User: The target is a bacterial ABM domain-containing protein, and the binder is an 84-residue minibinder.

Target sequence: MFVHMSIHSPRDAFRDHLRDSMHRFGGALENVDGFIDGGVFEDEKTGQLIGMCRWRSRQDMEENIHVAAEAVQHDDFDRWEYNPPTSFLLEEK

Starting binder: MKKSEEEALKKFKKELKKEIKKNGKLNLSHIIKIVKSVFDEVPDISPELLKKLMKIIKKRAEKTGDEIAVLAAVSLIKKKLKKQ

Here is the predicted structure of the unmutated complex.
């Protein structure tokens, strides 16, 4: 199992825009081969938005992640968040 | 490579360098836009140019640390290669 996570720092006025973008990202993968599931979470301490996507393998993610990227390709992330997200690529041990 | 492909590659490198310098990291929507701009400029894009684009993007991952934007761009280029 392979997971990617992204930590986003939304500007207050655009939190809902960013949350919607993150749901469209994960939603685009619903029927993609090798995608298991995903979620959008809020860190209670910092208010950051955290996206998580689970994949059968790293290869499945690498072959198909463009499907999710295309679902958000017109989103104005520079306006909606303070900085580009921090990403984690996680292999199950 | 054709002259049109050489010009597109030159523009791609310039735009990619500009984005990294401006933000320190690649933004997902910006890298997709830059890659698709090459596809639009060179409709009959060769496998050779596509492979060069991937190599340049992967090399930037080692320096920028924004792995998801890089992986998404590479994934998109690999999809384009398969359609040929």
């Amino acid at each position: 199992m392979f997971v990617h996570m992204s930590i986003h720092s939304p500007r207050d006025a655009f939190r809902d825009h960013l949350r919607d973008s993150m749901h469209r990202f994960g939603g685009a993968l619903e029927n993609v081969d090798g995608f298991i599931d995903g979620g959008v979470f809020e860190d209670e301490k910092t208010g950051q938005l955290i996206g998580m996507c689970r994949w059968r393998s790293r290869q499945d993610m690498e072959e198909n992640i463009h499907v999710a990227a295309e679902a958000v390709q017109h989103d104005d992330f520079d306006r909606w968040e303070y900085n580009p997200p921090t990403s984690f690529l996680l292999e199950e041990k | 490579m054709k002259k049109s492909e050489e010009e597109a590659l030159k523009k791609f490198k310039k735009e990619l360098k500009k984005e990294i310098k401006k933000n320190g990291k690649l933004n997902l929507s910006h890298i997709i836009k830059i890659v698709k701009s090459v596809f639009d400029e060179v409709p009959d894009i060769s496998p050779e140019l596509l492979k060069k684009l991937m190599k340049i993007i992967k090399k930037r991952a080692e320096k920028t640390g924004d792995e998801i934007a890089v992986l998404a761009a590479v994934s998109l280029i690999k999809k384009k290669l398969k359609k040929q």

Where do they meet?

Expert: The site runs along the target's helical stretch from Met61 to Asp78 and takes in Phe25, the strand residues His4, Ser87 and Leu89, and a loop around Pro84. The binder faces it mainly with its second and fourth helices. Every structure and binding effect described here is a computed prediction, not a measurement. Each variant edits the template, meaning the best binder so far.

User: Binder Leu71, in the fourth helix, rests against target Glu62 and Leu89. What does Leu71→Phe do?

Expert: It is predicted to weaken binding greatly. The ring adds contacts with target Arg58 and Met61, but binder Asn27, Ser29 and Ser75 each lose a hydrogen bond. The extra bulk may push the binder out of position.

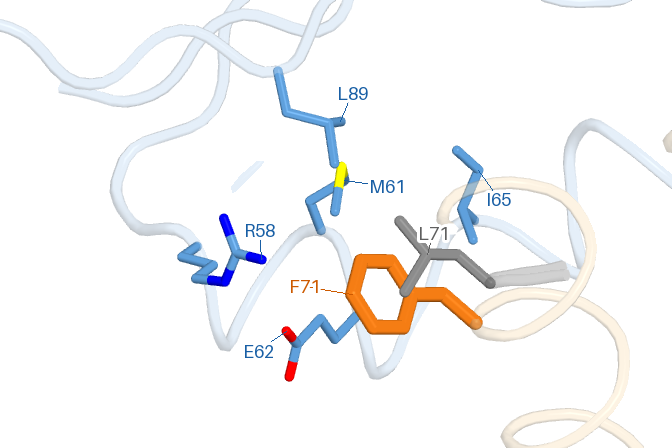
Leu71→Phe near target Arg58, Met61, Glu62 and Leu89, with the old side chain gray, the new one orange and the target's residues blue. Here and below, any dashes link polar atoms that lie close in one sampled model; the text counts only contacts that most of the models share.

User: Further along that helix, Lys79 lies against target His66. What about Lys79→His?

Expert: This edit is predicted to strengthen binding, and it enters the template. His79 still meets target His66, perhaps fitting it better as a compact ring than as a flexible, charged chain. The gain comes even though binder His30 loses its hydrogen bond to target Asp78, and binder Glu19 draws near that like charge.

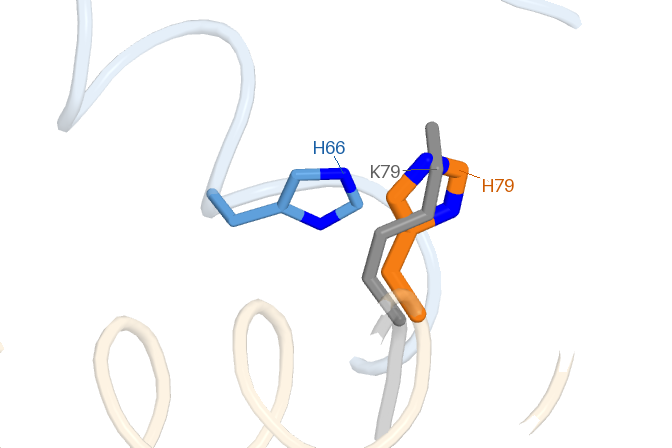
Lys79→His beside target His66.

User: In the second helix, Ile32 touches target Ala69 and Gln73. How does Ile32→Met fare?

Expert: Binding is predicted to strengthen, so Met32 is kept. It contacts target Ala69 and Glu70, and its longer, unbranched chain probably lies more easily along that helix. Binder His30 also regains its bond to target Asp78, and binder Leu71 reaches target Met61.

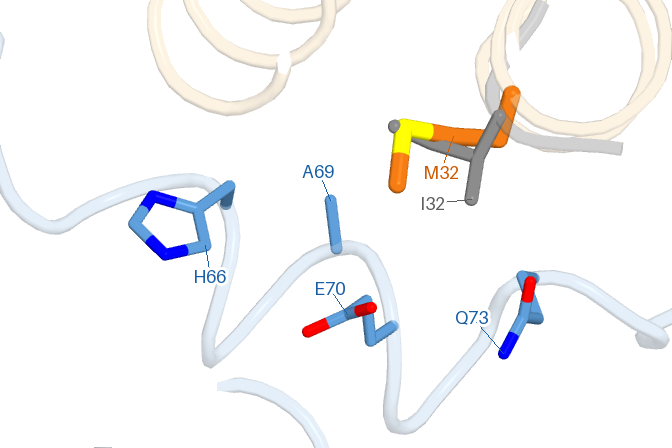
Ile32→Met with target His66, Ala69, Glu70 and Gln73.

User: What if that His30, hydrogen-bonded to target Asp78, is edited as His30→Ser?

Expert: The prediction is weaker binding. Ser30 makes no lasting contact with the target, probably because it is too short to reach the carboxylate.

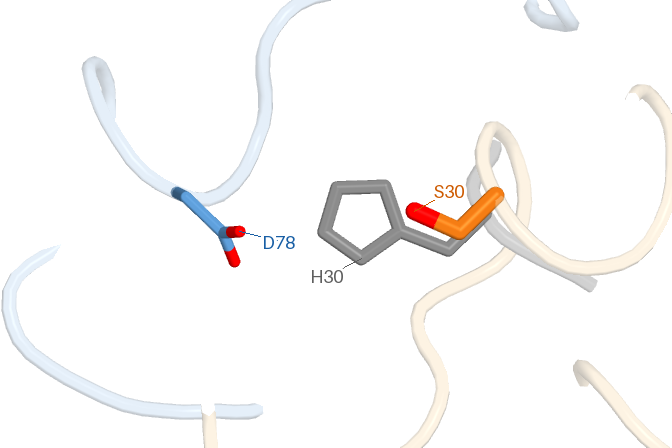
His30→Ser near target Asp78.

User: Consider Asn23→Ser/Lys25→Arg/Asp66→Ser. Asn23, in the first helix, grazes target Asp78. In the binder's loops, Lys25 leans on target Pro84, and Asp66 brushes target Pro84, Pro85 and Ser87.

Expert: Together they are predicted to weaken binding. Arg25 keeps the proline contact, while both serines fall away from the target. Those light contacts may matter, but no single edit can be blamed.

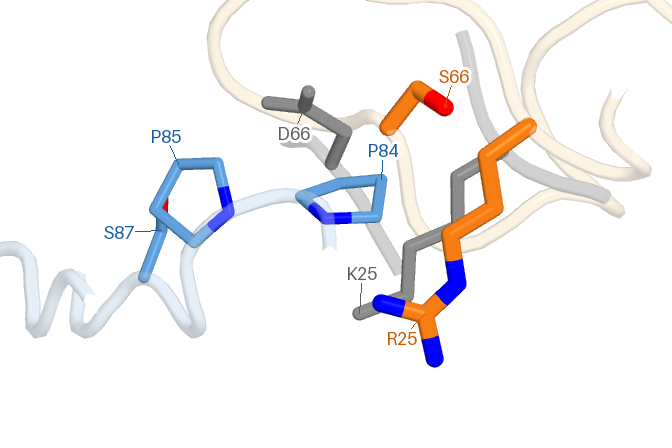
Lys25→Arg/Asp66→Ser near target Pro84, Pro85 and Ser87.

User: Ile68, in the fourth helix, sits against target His4. What follows from Ile68→Val?

Expert: Predicted binding weakens. Val68 still touches His4, so the contacts offer no clear explanation. With one carbon fewer, it may fill the space against the target's strands less well.

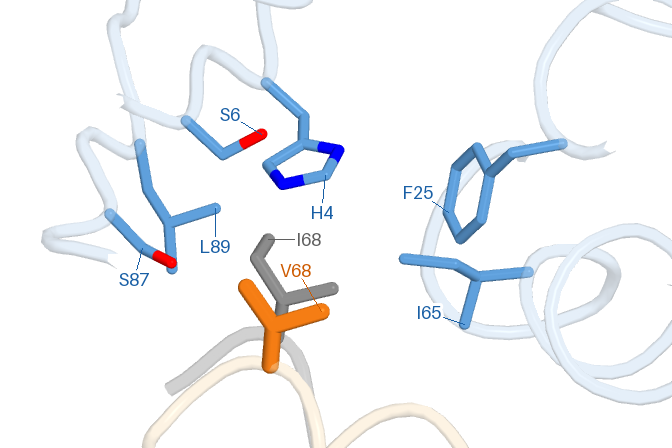
Ile68→Val among target His4, Phe25, Ile65, Ser87 and Leu89.

User: Ala72, one turn on, only skims target Ile65, His66 and Ala69. And Ala72→Leu?

Expert: That is predicted to weaken binding sharply. Leu72 reaches target Phe25, Ile65 and Ala69, but binder Met32 loses target Ala69 and Glu70, and binder Ser29 loses target Phe77. The larger side chain seems to act as a wedge, displacing the second helix.

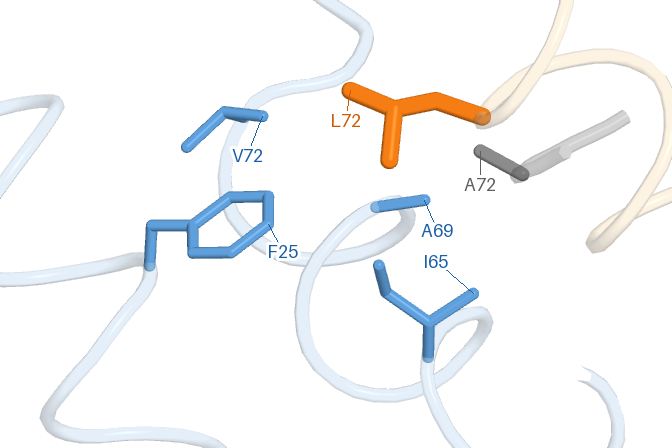
Ala72→Leu facing target Phe25, Ile65, Ala69 and Val72.

User: Met32 lies across target Ala69 and Glu70. What happens with Met32→Gln?

Expert: A large loss of binding is predicted. Gln32 retains only Ala69. Glutamine is close to methionine in length, which suggests that this spot needs a nonpolar surface as well as reach.

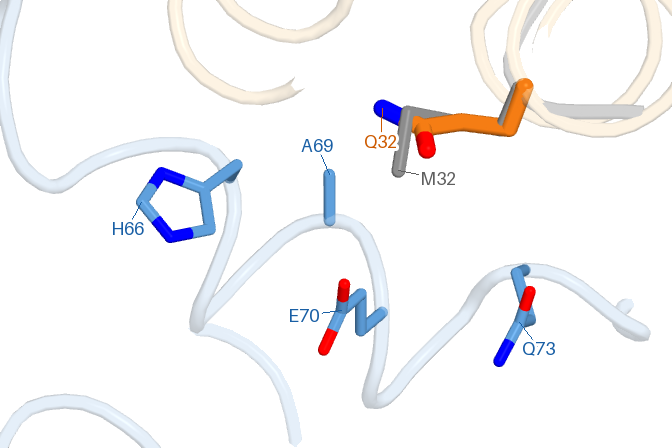
Met32→Gln with target His66, Ala69, Glu70 and Gln73.

User: Glu67, early in the fourth helix, touches target Leu89. What does Glu67→Met change?

Expert: Predicted binding stays about the same, and the template keeps glutamate. Met67 touches target Ser87 as well as Leu89. Either long side chain can apparently cover the leucine, with or without a charge.

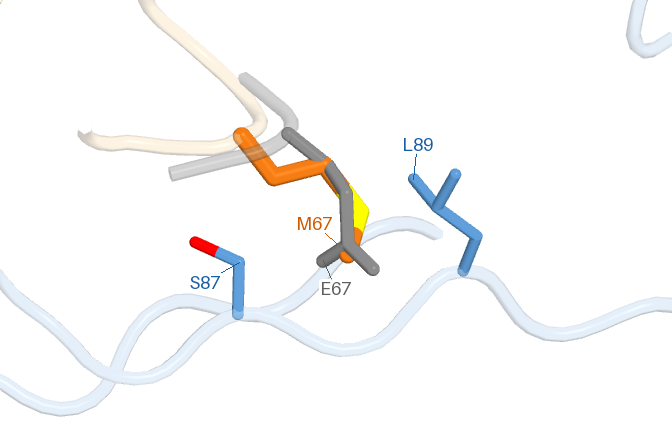
Glu67→Met beside target Ser87 and Leu89.

User: Take Leu28→Phe/Ser75→Ala/Leu76→Lys. Leu28, in the second helix, contacts target Phe25 and Ala69. Ser75 hydrogen-bonds to the target backbone at Glu62, Glu63 and His66, and to the His66 side chain, which Leu76 also touches.

Expert: This variant is predicted to weaken binding severely. Phe28 leaves target Phe25 for Ala69, Glu70 and Gln73, and Ala75 has no hydroxyl to make the serine's bonds. Lys76 forms a salt bridge with target Glu70, evidently too little to compensate. Crowding and lost hydrogen bonds are both plausible causes.

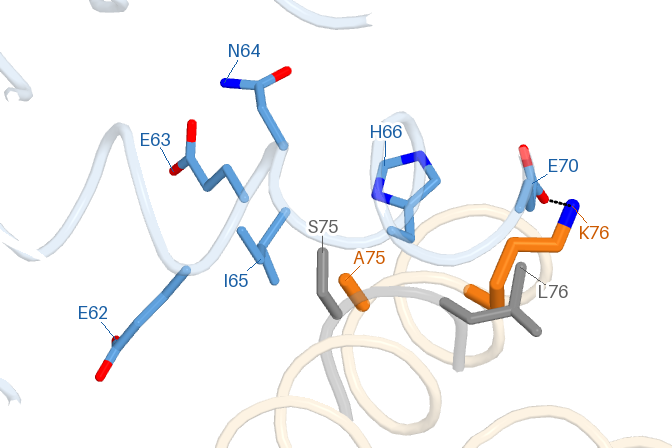
Ser75→Ala/Leu76→Lys along target Glu62 to His66 and Glu70.

User: How about Asn23→Gln/Ser29→Asn/Glu67→Asp? Asn23 grazes target Asp78, and Glu67 touches target Leu89. Ser29, in the second helix, bonds to the target's Asp75 backbone and rests on Phe77.

Expert: The combination is predicted to weaken binding. Gln23 remains marginal, and Asn29 keeps the serine's contacts while adding target Gln73. The shorter Asp67 loses Leu89, a possible cause that this variant cannot isolate.

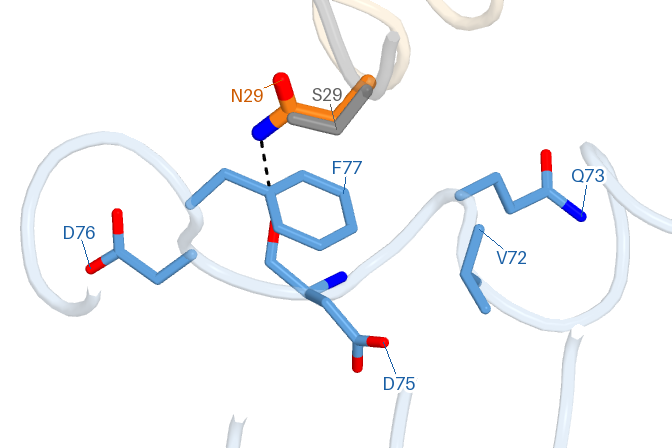
Ser29→Asn near target Val72, Gln73, Asp75 and Phe77.

User: What about Ser75→Gly alone, at the serine bonded to target Glu62, Glu63 and His66?

Expert: Weaker binding is predicted. Gly75 makes only glancing contact with Glu62 and His66, and binder Leu76 slips off His66. The hydroxyl probably fastens the two helices together, though glycine may also loosen the binder's own helix.

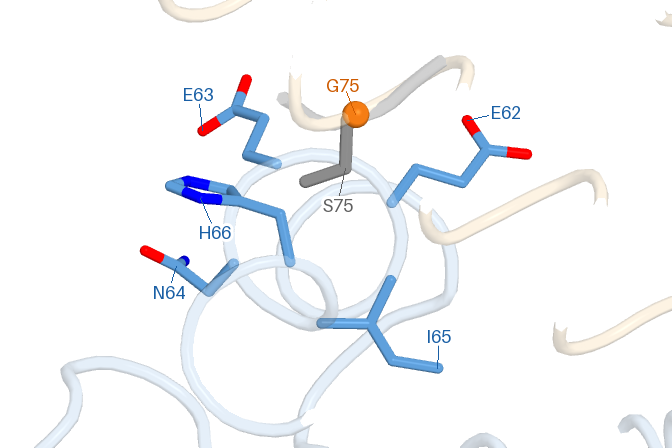
Ser75→Gly facing target Glu62 to His66.

User: In the present template, Leu71 contacts target Met61 and Leu89. What does Leu71→Phe do here?

Expert: Again it is predicted to weaken binding greatly. Phe71 holds Leu89 but trades Met61 for Glu62. The same result on two templates suggests that the ring fits this space poorly.

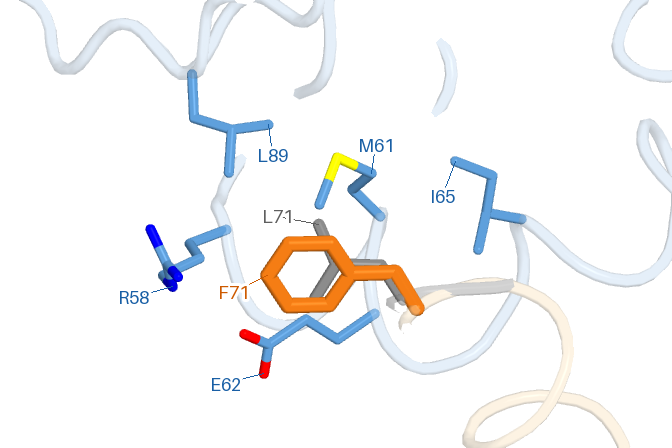
Leu71→Phe among target Arg58, Met61, Glu62, Ile65 and Leu89.

User: Lys36, in the second helix, forms a salt bridge with target Glu70 and a hydrogen bond with Gln73. How does Lys36→Tyr compare?

Expert: The edit is predicted to weaken binding. Tyr36 hydrogen-bonds to Glu70 and leans on Gln73, but the charge pairing is gone. A positive group likely suits this acidic neighbor better.

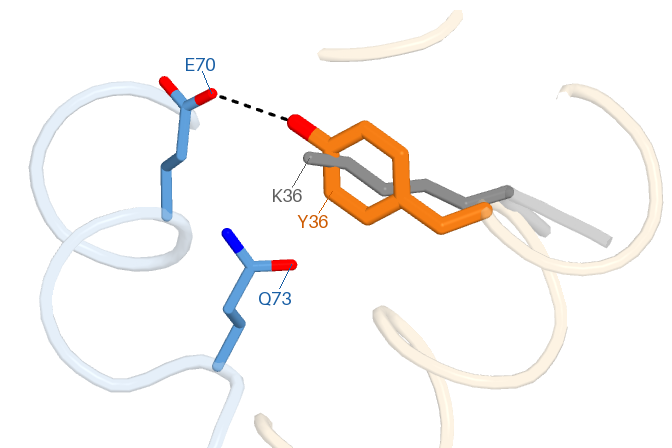
Lys36→Tyr with target Glu70 and Gln73.

User: And Asn23→Phe/Leu28→Ile/Leu53→Met? Asn23 grazes target Asp78, Leu28 contacts target Phe25 and Ala69, and Leu53, in the third helix, lies off the interface.

Expert: These edits are predicted to strengthen binding, and all three join the template. Phe23 settles against Asp78, Ile28 adds target Val72 to the leucine's partners, and Met53 stays clear of the target. A closer fit in that nonpolar patch may help, but the credit belongs to the set.

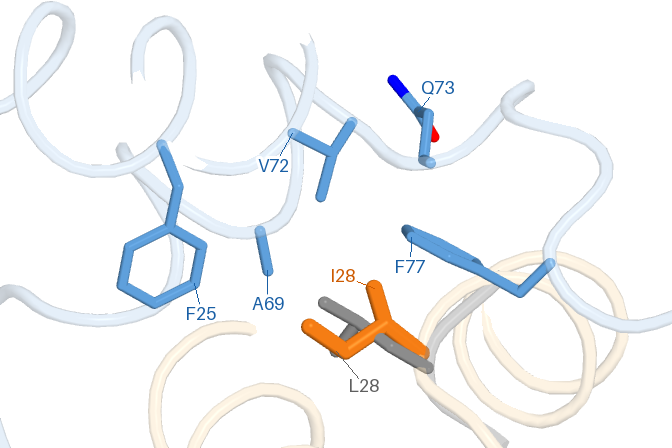
Leu28→Ile among target Phe25, Ala69, Val72, Gln73 and Phe77.

User: What of Phe23→Tyr/Ser75→Thr/Leu76→Lys? Phe23 rests on target Asp78, Ser75 bonds to target Glu62, Glu63 and His66, and Leu76 touches His66.

Expert: Binding is predicted to weaken markedly. Tyr23 stays on Asp78, Thr75 keeps only the bond to the Glu62 backbone, and Lys76 leaves His66 for a salt bridge with target Glu70. Binder Ile28 also loses target Phe25. Threonine's methyl may disturb a tight fit, but Lys76 appears only alongside edits of Ser75, so their effects cannot be separated.

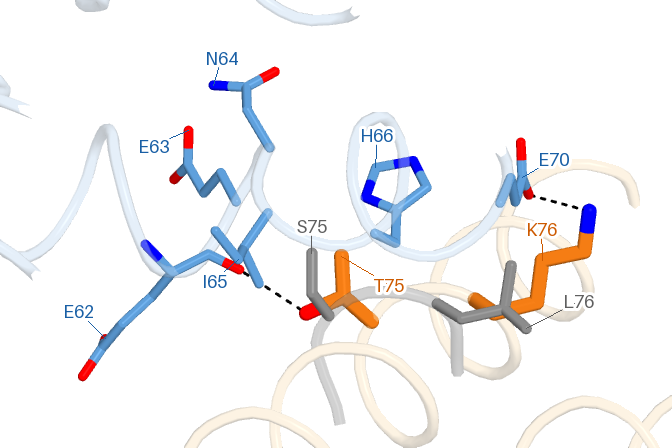
Ser75→Thr/Leu76→Lys along target Glu62 to His66 and Glu70.

User: Ala8, in the first helix, has no regular partner on the target. What does Ala8→Gly do?

Expert: It leaves predicted binding essentially unchanged and is not carried forward. Gly8 is also away from the target, which probably explains why it matters so little.

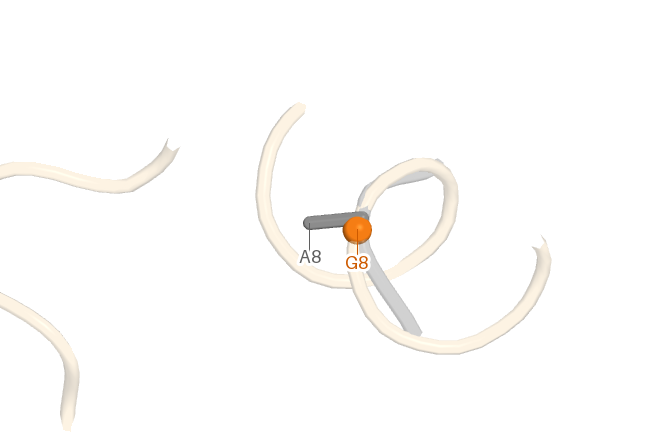
Ala8→Gly, with no target residue near enough to be drawn.

User: Asn27, in the loop before the second helix, now touches target Phe77. What about Asn27→Ser?

Expert: It is predicted to weaken binding. Ser27 keeps Phe77, but binder Met32 and Lys36 lose close contact with target Gln73, and binder Asp66 loses a hydrogen bond to target Ser87. With the local contact intact, the cause may be a small shift in how the binder sits.

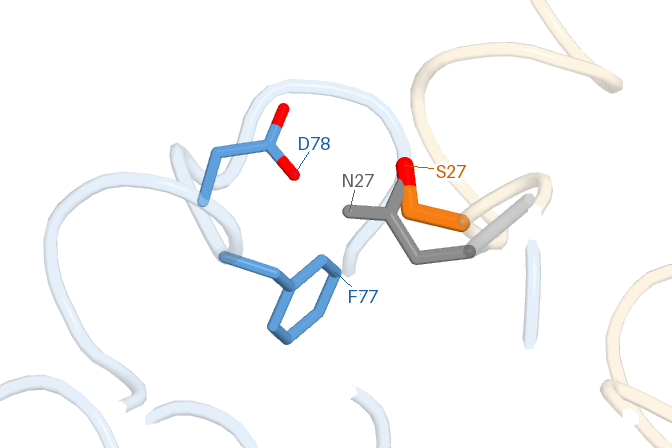
Asn27→Ser near target Phe77 and Asp78.

User: Consider Ser29→Gly/Asp40→Lys/Ile68→Leu. Ser29 bonds to the target backbone at Gln73 and Asp75 and rests on Phe77. Asp40, in the second helix, is off the interface, while Ile68 contacts target His4, Phe25 and Ser87.

Expert: The variant is predicted to weaken binding substantially. Gly29 loses the backbone bonds, Leu68 loses Ser87, and Lys40 does not engage the target. Both parts of the interface seem to loosen, though each edit's share is unknown.

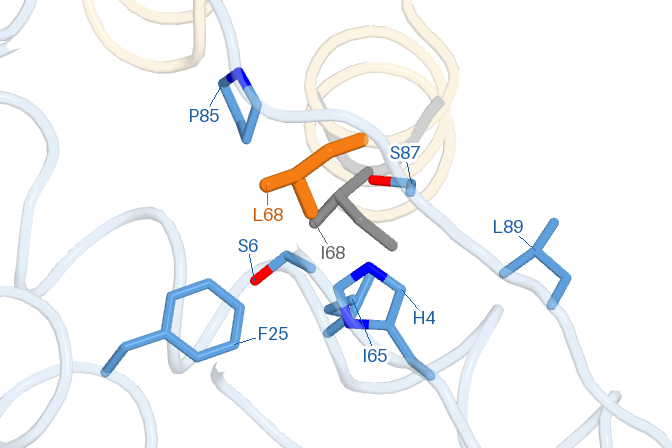
Ile68→Leu among target His4, Phe25, Ile65, Ser87 and Leu89.

User: Which design is best overall?

Expert: The one carrying Asn23→Phe/Leu28→Ile/Ile32→Met/Leu53→Met/Lys79→His. It is predicted to bind far more strongly than the starting binder, and its modelled interface is a confident one.

Final binder: MKKSEEEALKKFKKELKKEIKKFGKLNISHIMKIVKSVFDEVPDISPELLKKMMKIIKKRAEKTGDEIAVLAAVSLIKHKLKKQ

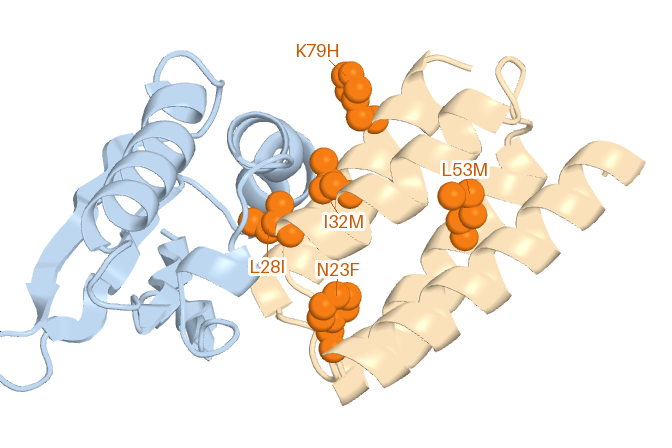
The whole final complex, with the target pale blue, the binder pale orange and the side chains that differ from the start as orange spheres.

User: What does this target want from a binder?

Expert: The predictions favor closely fitted nonpolar side chains at the center. Binder Met32 covers target Ala69 and Glu70, Ile68 meets target His4, Phe25 and Ser87, and Leu71 meets target Met61 and Leu89, while position 72 does better small. Ile28 against target Phe25, Ala69 and Val72, and Phe23 against target Asp78, are favored as part of a set.

Around that center, they favor specific polar partners: binder Ser75 for the target backbone near Glu62 and His66, His79 against target His66, His30 for target Asp78, Asn27 beside target Phe77, and a positive Lys36 for target Glu70. Binder Ser29 also bonds to the target backbone, though it is never edited alone. Position 67 accepts either glutamate or methionine.

They argue against extra bulk at binder positions 71 and 72, a polar amide at 32, and smaller side chains at 27, 30, 68 or 75. A new contact or salt bridge is not enough in itself, since several variants that gain one lose others and are predicted to bind more weakly.